User: A tryptophan on a helix marks this site on an esterase from Gammaproteobacteria.

The target is: MYHGSRHRPLIIYFHGGGWTIGDLDTHHPFCMRLAHQTHCTVMSIDYRLAPEHPFPAAHEDAMTASRWIIDNLNALAPNNGEVVIAGDSAGGNLTLATAVRLPDEPRLRGCLMIYPATQHYHAEMRSYTEHAKSGPLTTSIMRWFMDTYLDGLAPADPATEIIFPGKRIPFSGFPRSLLVTAEKDPLRDDGRRLADALQRAGVTVQHEHFFQEVHGFPCSEGPTPGHERFMSLTKAWVEAISAR

The starting 63-residue minibinder is: MSNKYELKIESPDKKGLKINKDKLKSEADGDDDISIRLFLLSEDPDDPDKIYVADLILKKVKD

Predicted structure:
């Protein structure tokens, strides 16, 4: 009554699945919950997948969809004239990589990055060893996803800045962010490093770590205390950025 | 030259979607079709918890 989709940003959502799997159906229940709990209009993007469409196909689709939606906010389903870009795992990576390439877009109000992949596995982050087999995403699977998507691109190639920004493309001016990490996750330290890098660049970051959760927990069958905490934090964050 | 796109909407209840097709901009930078799923909380006070769902296809218009 006092709040509805007309008082909330539109959420552009990129599903997880290592740039290789996942679709509109795999994340449909999560997107339903997100729309219901935040009152945001949600647009889930069916970007091209590896191996049929290797790097940078998914990143190109994420950018194209984001720019088109932003340009059409006033004609699309109810929103407040602003967007949030959001995603989990590889979709969290697409969120990061897209938003960093939209530095002068005032309608991009924030980013929700859920255990994002932010570095090549050659970075040898400690969580790749400590949590190699702690949950459904293993280090072996994560390496396979990166090898499959990158399709022979060397980690030192300058083109890797498209998928793993921060060396050449600065984070200054990156949108305020909600960044979620899970303890039992090879990508735990990717997220921790990103939170630190964004904070050092002056970005307002709310970093929420889930000590008892695995990679994928918000998208699993629920309800659980982790699901409740995740949605409560997300709802509150969306409300805060909508208030200006 | 920018590419032209049209929006195809697949929903049994298009009124609930609140999309003004007449105001959509047709141009984008991409080279391929992009499928999108829309989730929209109802504004109907008699059904406030309903989520309208529709599949959208941002179709590249061939020259």
């Amino acid at each position: 009554m006092y709040h509805g989709s007309r008082h909330r940003p539109l959420i552009i959502y990129f599903h997880g699945g290592g740039w290789t799997i996942g679709d509109l159906d795999t994340h449909h229940p999560f997107c339903m919950r997100l729309a219901h709990q935040t009152h945001c209009t949600v647009m889930s993007i069916d970007y091209r997948l590896a191996p049929e469409h290797p790097f940078p196909a998914a990143h190109e689709d994420a950018m194209t969809a984001s720019r088109w939606i932003i340009d059409n906010l006033n004609a699309l389903a109810p929103n407040n004239g602003e967007v949030v870009i959001a995603g989990d795992s590889a979709g969290g990576n697409l969120t990061l990589a897209t938003a960093v390439r939209l530095p002068d877009e005032p309608r991009l109000r924030g980013c929700l990055m859920i255990y994002p992949a932010t570095q090549h596995y050659h970075a040898e982050m400690r969580s790749y060893t400590e949590h190699a087999k702690s949950g459904p995403l293993t280090t072996s699977i994560m390496r396979w996803f990166m090898d499959t998507y990158l399709d022979g691109l060397a980690p030192a190639d300058p083109a890797t800045e498209i998928i793993f920004p921060g060396k050449r493309i600065p984070f200054s001016g990156f949108p305020r962010s909600l960044l979620v990490t899970a303890e039992k996750d090879p990508l735990r330290d990717d997220g921790r490093r990103l939170a630190d890098a964004l904070q050092r660049a002056g970005v307002t970051v709310q970093h929420e770590h889930f000590f008892q959760e695995v990679h994928g927990f918000p998208c699993s069958e629920g309800p659980t205390p982790g699901h409740e905490r995740f949605m409560s934090l997300t709802k509150a964050w969306v409300e805060a950025i909508s208030a200006r | 030259m920018s590419n032209k796109y049209e929006l195809k909407i697949e929903s049994p209840d298009k009124k609930g979607l609140k999309i003004n097709k007449d105001k959509l901009k047709s141009e984008a930078d991409g080279d391929d079709d992009i499928s999108i799923r829309l989730f929209l909380l109802s504004e109907d006070p008699d059904d406030p918890d309903k989520i309208y769902v529709a599949d959208l296809i941002l179709k590249k218009v061939k020259d």

How do they meet?

Expert: All structures and outcomes here are computed predictions, with no measurements behind them. The binder's third strand pairs with target Val42, Ser44 and Asp46, while neighbouring segments surround target Trp68.

User: Compared with the start, does mutating the binder's lysine 23 to leucine, aspartate 29 to tryptophan and serine 35 to tyrosine improve binding?

Expert: No, predicted binding is on a par, so the start remains the running best. Leu23 rests against target Ala75, Trp29 makes a backbone hydrogen bond to target Thr64, and Tyr35 preserves the strand pairing.

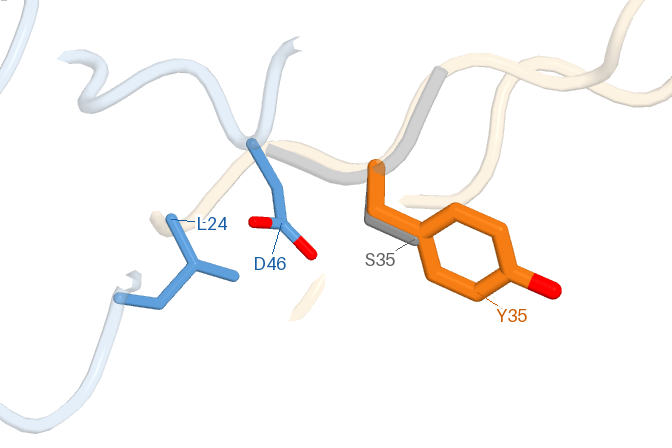
Serine 35 to tyrosine near target Leu24 and Asp46, with the old side chain gray, the new orange and target residues blue. The close-ups each come from a single predicted structure, whose polar contacts are dashed; the description keeps to bonds found in a majority of the models.

User: If I introduce isoleucine 34 to histidine and arginine 37 to histidine, does binding go down?

Expert: Yes, it drops in the prediction. The binder shifts, losing Ile34's helix packing and Arg37's salt bridge to target Asp25.

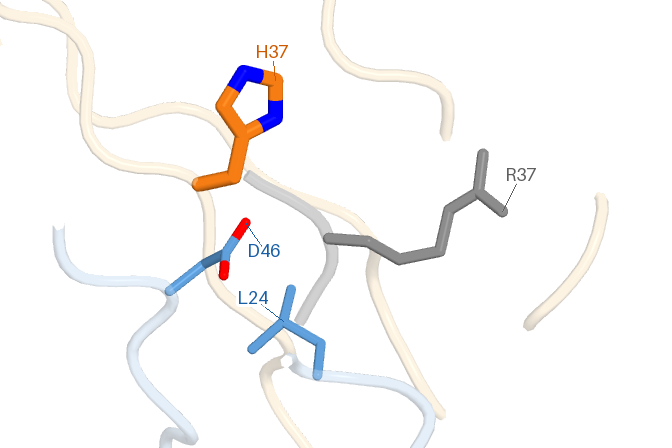
Arginine 37 to histidine near target Leu24 and Asp46, with the old binder overlaid on the new pose.

User: Is the effect of leucine 24 to tyrosine with glutamate 27 to tyrosine positive, negative or null?

Expert: Null, as modelled. Binder position 24 leaves target Trp68, Asn72 and Ala75, and Tyr27 finds no lasting partner. Binder Tyr5 reaches target Thr64, perhaps compensating.

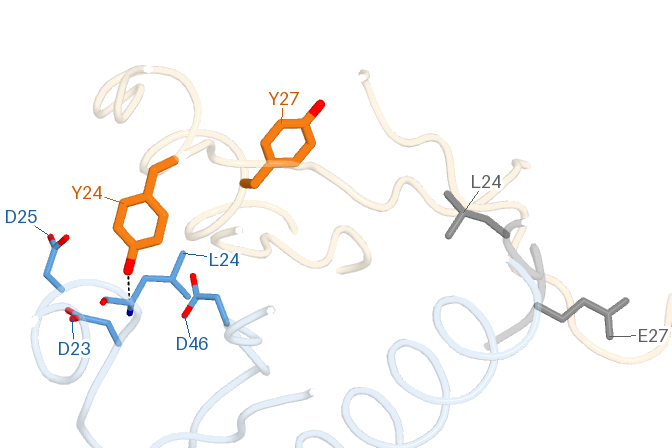
Leucine 24 and glutamate 27 to tyrosine near target Asp25, with the old binder overlaid on the new pose.

User: Does aspartate 32 to alanine with serine 35 to lysine improve binding, or is it a liability?

Expert: It improves predicted binding, and this mutant becomes the running best. Ala32 settles against target Arg48, Lys35 adds packing with target Leu24, and binder Ile36 now reaches target Trp68 and Ile69. A closer fit may explain the gain, though neither mutation can be credited alone.

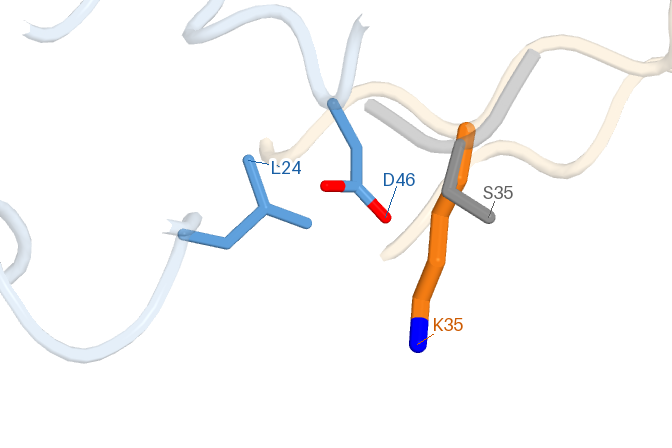
Serine 35 to lysine near target Leu24 and Asp46.

User: Do alanine 32 to glutamate, isoleucine 36 to glutamine and leucine 58 to alanine weaken binding?

Expert: Yes, predicted binding is far weaker, despite Glu32's salt bridge to target Arg48. Gln36 loses target Ile45, Trp68 and Ile69, suggesting that a polar amide suits this hydrophobic patch poorly.

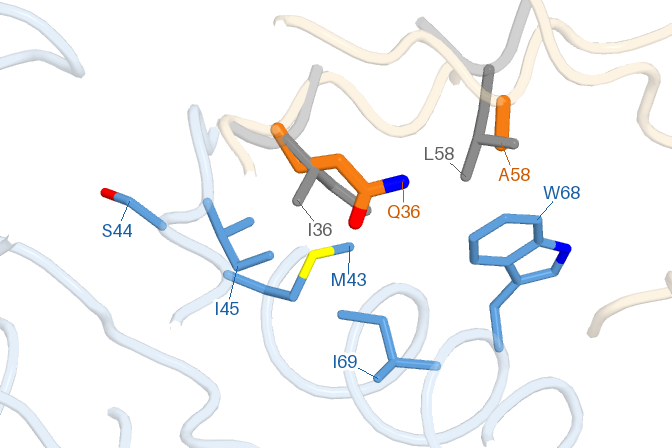
Isoleucine 36 to glutamine and leucine 58 to alanine near target Met43, Ile45 and Trp68.

User: Which way does binding move with isoleucine 36 to asparagine and phenylalanine 39 to histidine?

Expert: Sharply downward, in the prediction. Asn36 leaves the hydrophobic patch, and His39 pairs with target Ser44 instead of Val42, implying that the strand slips out of register.

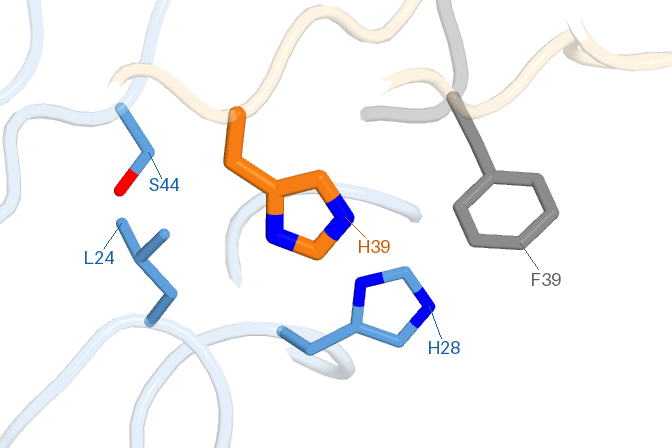
Phenylalanine 39 to histidine near target His28 and Ser44, with the old binder overlaid on the new pose.

User: Against the running best, do lysine 25 to aspartate, leucine 38 to tryptophan and phenylalanine 39 to leucine improve binding?

Expert: No, expected binding is comparable. Asp25 keeps the backbone hydrogen bonds to target Trp68 and Asn72, while Trp38 and Leu39 still offer hydrophobic surfaces to target Met43 and Val42, respectively.

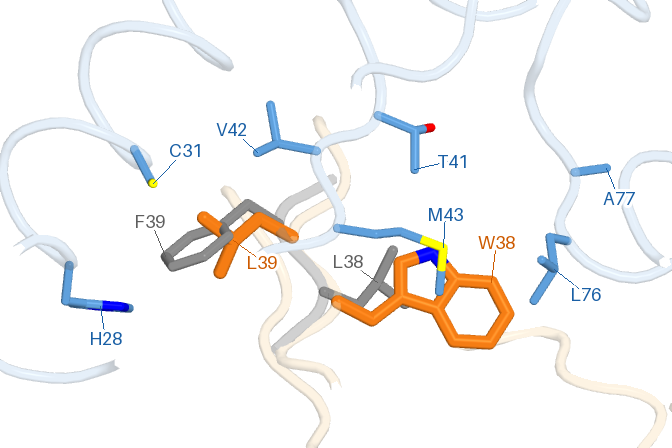
Leucine 38 to tryptophan and phenylalanine 39 to leucine near target Val42, Met43 and Leu76.

User: With lysine 25 to glycine and arginine 37 to proline, does binding fall?

Expert: Yes, predicted binding falls steeply, and the binder cannot be placed reliably. Proline lacks a backbone amide hydrogen, so it plausibly disrupts pairing with target Ser44.

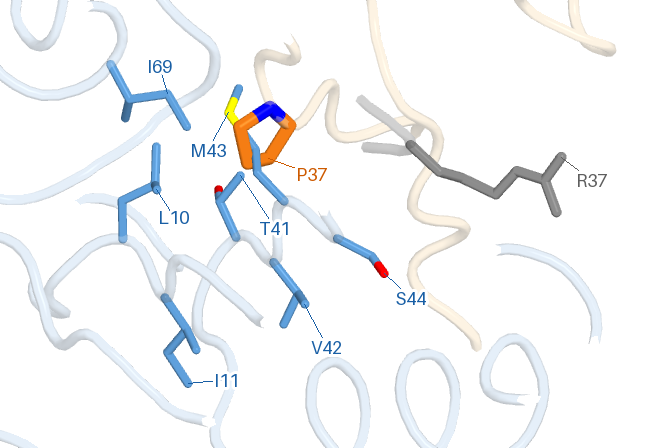
Arginine 37 to proline near target Met43 and Ser44, with the mutant overlaid on the earlier pose.

User: What effect do alanine 28 to valine, leucine 40 to methionine and glutamate 43 to isoleucine have on affinity?

Expert: Essentially none is predicted. Val28 adds helix packing, Met40 retains target Ala77 and Pro78, and Ile43 trades a salt bridge with target Arg6 for contact with target Tyr2.

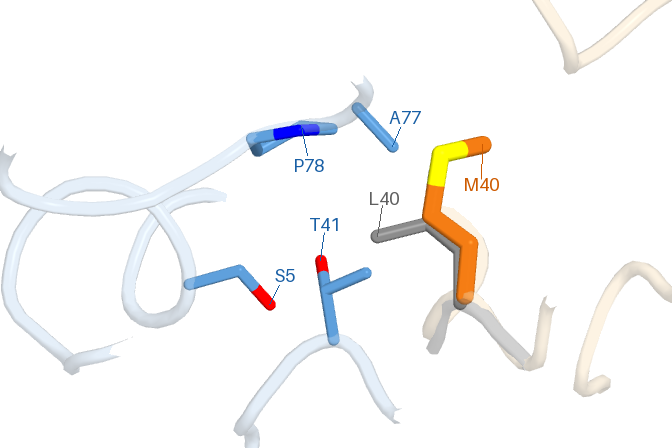
Leucine 40 to methionine near target Ala77 and Pro78.

User: Are glutamate 10 to serine, asparagine 20 to aspartate and alanine 32 to glycine an improvement or a liability?

Expert: A predicted liability. Ser10 makes no lasting contact and Asp20 still pairs with target Ala75. Gly32 releases target Arg48 and binder Ile36 loses target Trp68 and Ile69, perhaps because glycine loosens the loop.

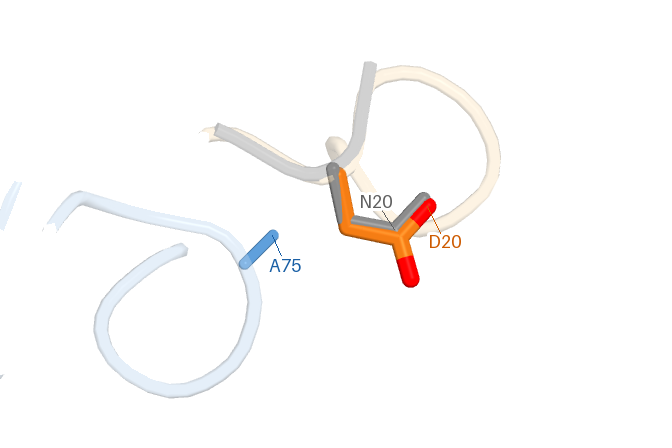
Asparagine 20 to aspartate near target Ala75.

User: Do arginine 37 to leucine, leucine 40 to tryptophan and leucine 41 to tyrosine weaken binding?

Expert: Yes, they are predicted to. Leu37 keeps the strand pairing but cannot replace arginine's polar bonds to target Asp25 and His28, a likely cost. Both new aromatics still touch the target.

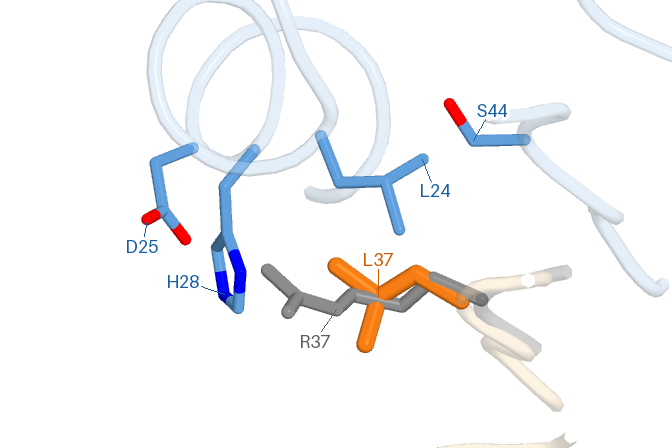
Arginine 37 to leucine near target Asp25 and His28.

User: Where does binding go with isoleucine 19 to tyrosine, glycine 30 to tyrosine and isoleucine 36 to asparagine?

Expert: Far downward, as computed, with no dependable placement of the binder. Its Ile19 and Gly30 only graze the target, so losing Ile36's packing is the likeliest cause.

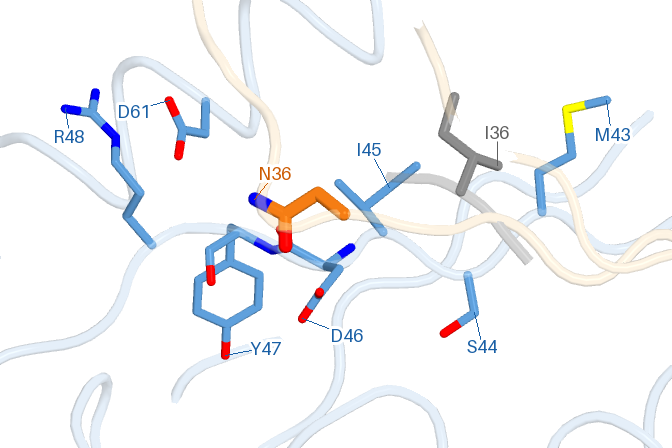
Isoleucine 36 to asparagine near target Met43 and Ile45, with the mutant overlaid on the earlier pose.

User: Does isoleucine 36 to threonine with leucine 58 to tryptophan improve on the running best?

Expert: No, predicted binding declines. Trp58 still meets target Trp68. Thr36 holds target Met43 and Ile45 but loses Trp68 and Ile69, probably being too small and polar to fill the patch.

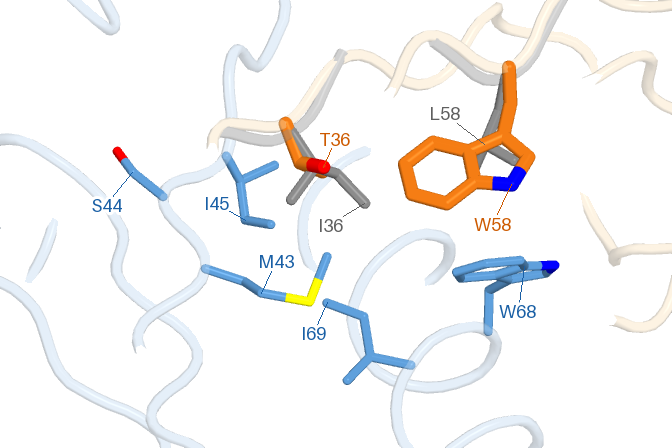
Isoleucine 36 to threonine and leucine 58 to tryptophan near target Ile45, Trp68 and Ile69.

User: If I introduce phenylalanine 39 to serine and glutamate 43 to isoleucine, does binding go down?

Expert: No, predicted binding goes up, making this mutant the running best. Ser39 keeps its backbone pairing but gives up the ring's packing, while Ile43 swaps target Arg6 for Tyr2 and His3. Binder Leu56 gains target Trp68, but these contacts do not clearly explain the improvement.

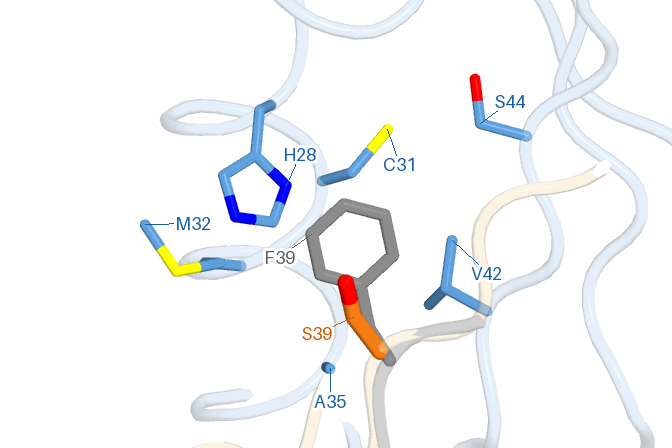
Phenylalanine 39 to serine near target His28, Cys31, Met32 and Val42.

User: Is lysine 21 to leucine with leucine 40 to methionine positive, negative or null for affinity?

Expert: Null, by prediction. Binder position 21 stays out of contact, and position 40 moves from target Thr41 to Pro78.

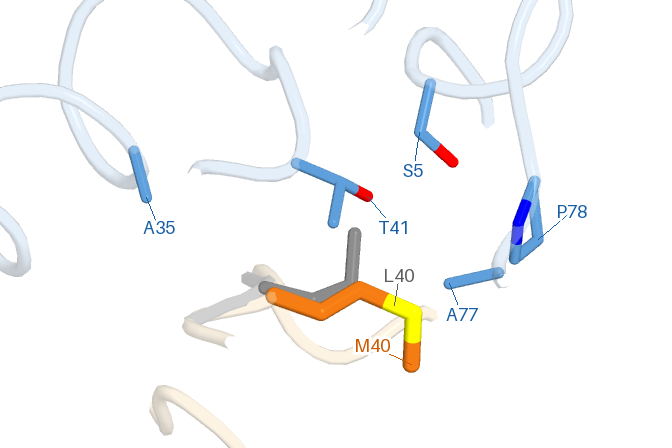
Leucine 40 to methionine near target Thr41 and Pro78.

User: Does leucine 38 to isoleucine with leucine 40 to phenylalanine help or hurt?

Expert: Neither; the modelled effect is neutral. Ile38 keeps target Met43, and Phe40 spreads across target Tyr2, Thr41, Ala77 and Pro78 without evident benefit.

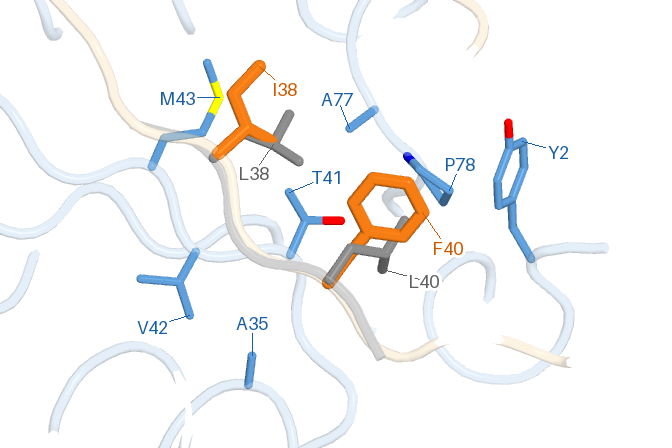
Leucine 38 to isoleucine and leucine 40 to phenylalanine near target Tyr2, Met43 and Pro78.

User: Do serine 39 to phenylalanine, leucine 40 to glutamine and isoleucine 43 to glutamate weaken binding?

Expert: No, they strengthen predicted binding, giving a new running best. Phe39 again lies against target His28, Cys31, Met32 and Val42, and Glu43 regains its salt bridge to target Arg6. Only Gln40 separates this mutant from the earlier running best with Ala32 and Lys35, suggesting that glutamine helps. Why is unclear, since it touches target Ala77 and Pro78 just as leucine does there.

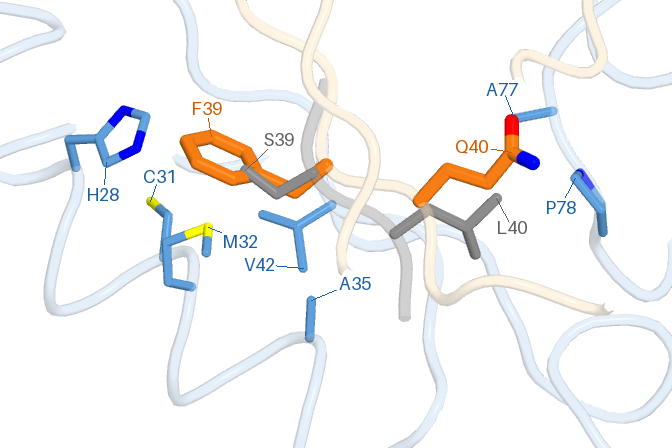
Serine 39 to phenylalanine and leucine 40 to glutamine near target Met32, Val42 and Pro78.

User: Do lysine 18 to arginine, isoleucine 34 to lysine and lysine 35 to arginine move binding either way?

Expert: No, predicted binding stays flat, so they are not kept. Both arginines preserve the lysines' contacts, though Arg18 approaches the similarly charged target Arg6. Lys34 only brushes target Thr64.

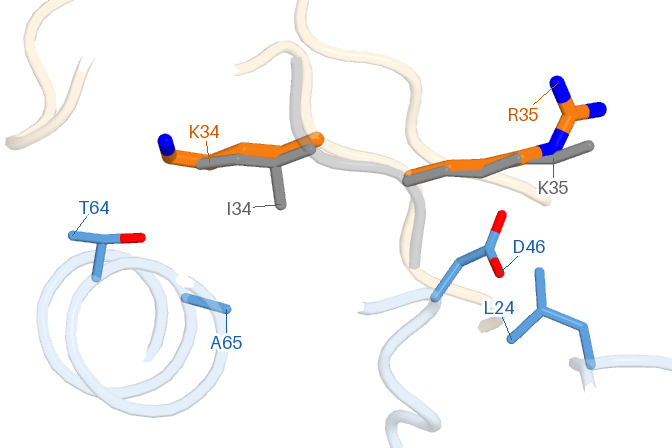
Isoleucine 34 to lysine and lysine 35 to arginine near target Leu24, Asp46 and Thr64.

User: Which design is best overall?

Expert: The one carrying aspartate 32 to alanine, serine 35 to lysine and leucine 40 to glutamine, which is predicted to bind far better than the start.

Its sequence is: MSNKYELKIESPDKKGLKINKDKLKSEADGDADIKIRLFQLSEDPDDPDKIYVADLILKKVKD

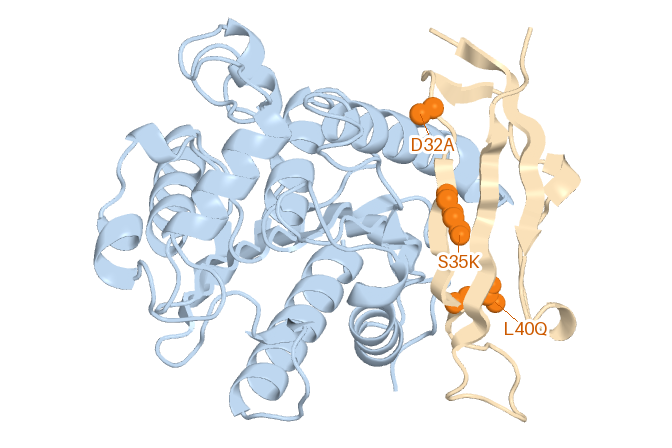
The final complex, with the target pale blue, the binder pale orange and side chains differing from the start as orange spheres.

User: What does this target want from a binder?

Expert: The predictions favor a strand paired with target Val42, Ser44 and Asp46. On it, hydrophobic Ile36 fits against target Met43, Ile45, Trp68 and Ile69, and positively charged Arg37 meets target Asp25. Binder Leu24, Leu56 and Leu58 also surround target Trp68.

Elsewhere on the binder, they favor Ala32 with Lys35, and Gln40. Position 38 accepts other hydrophobic residues, and position 39 need not be aromatic. They disfavor polar residues at 36 and replacing Arg37, especially with proline, although every such mutant also carries other mutations.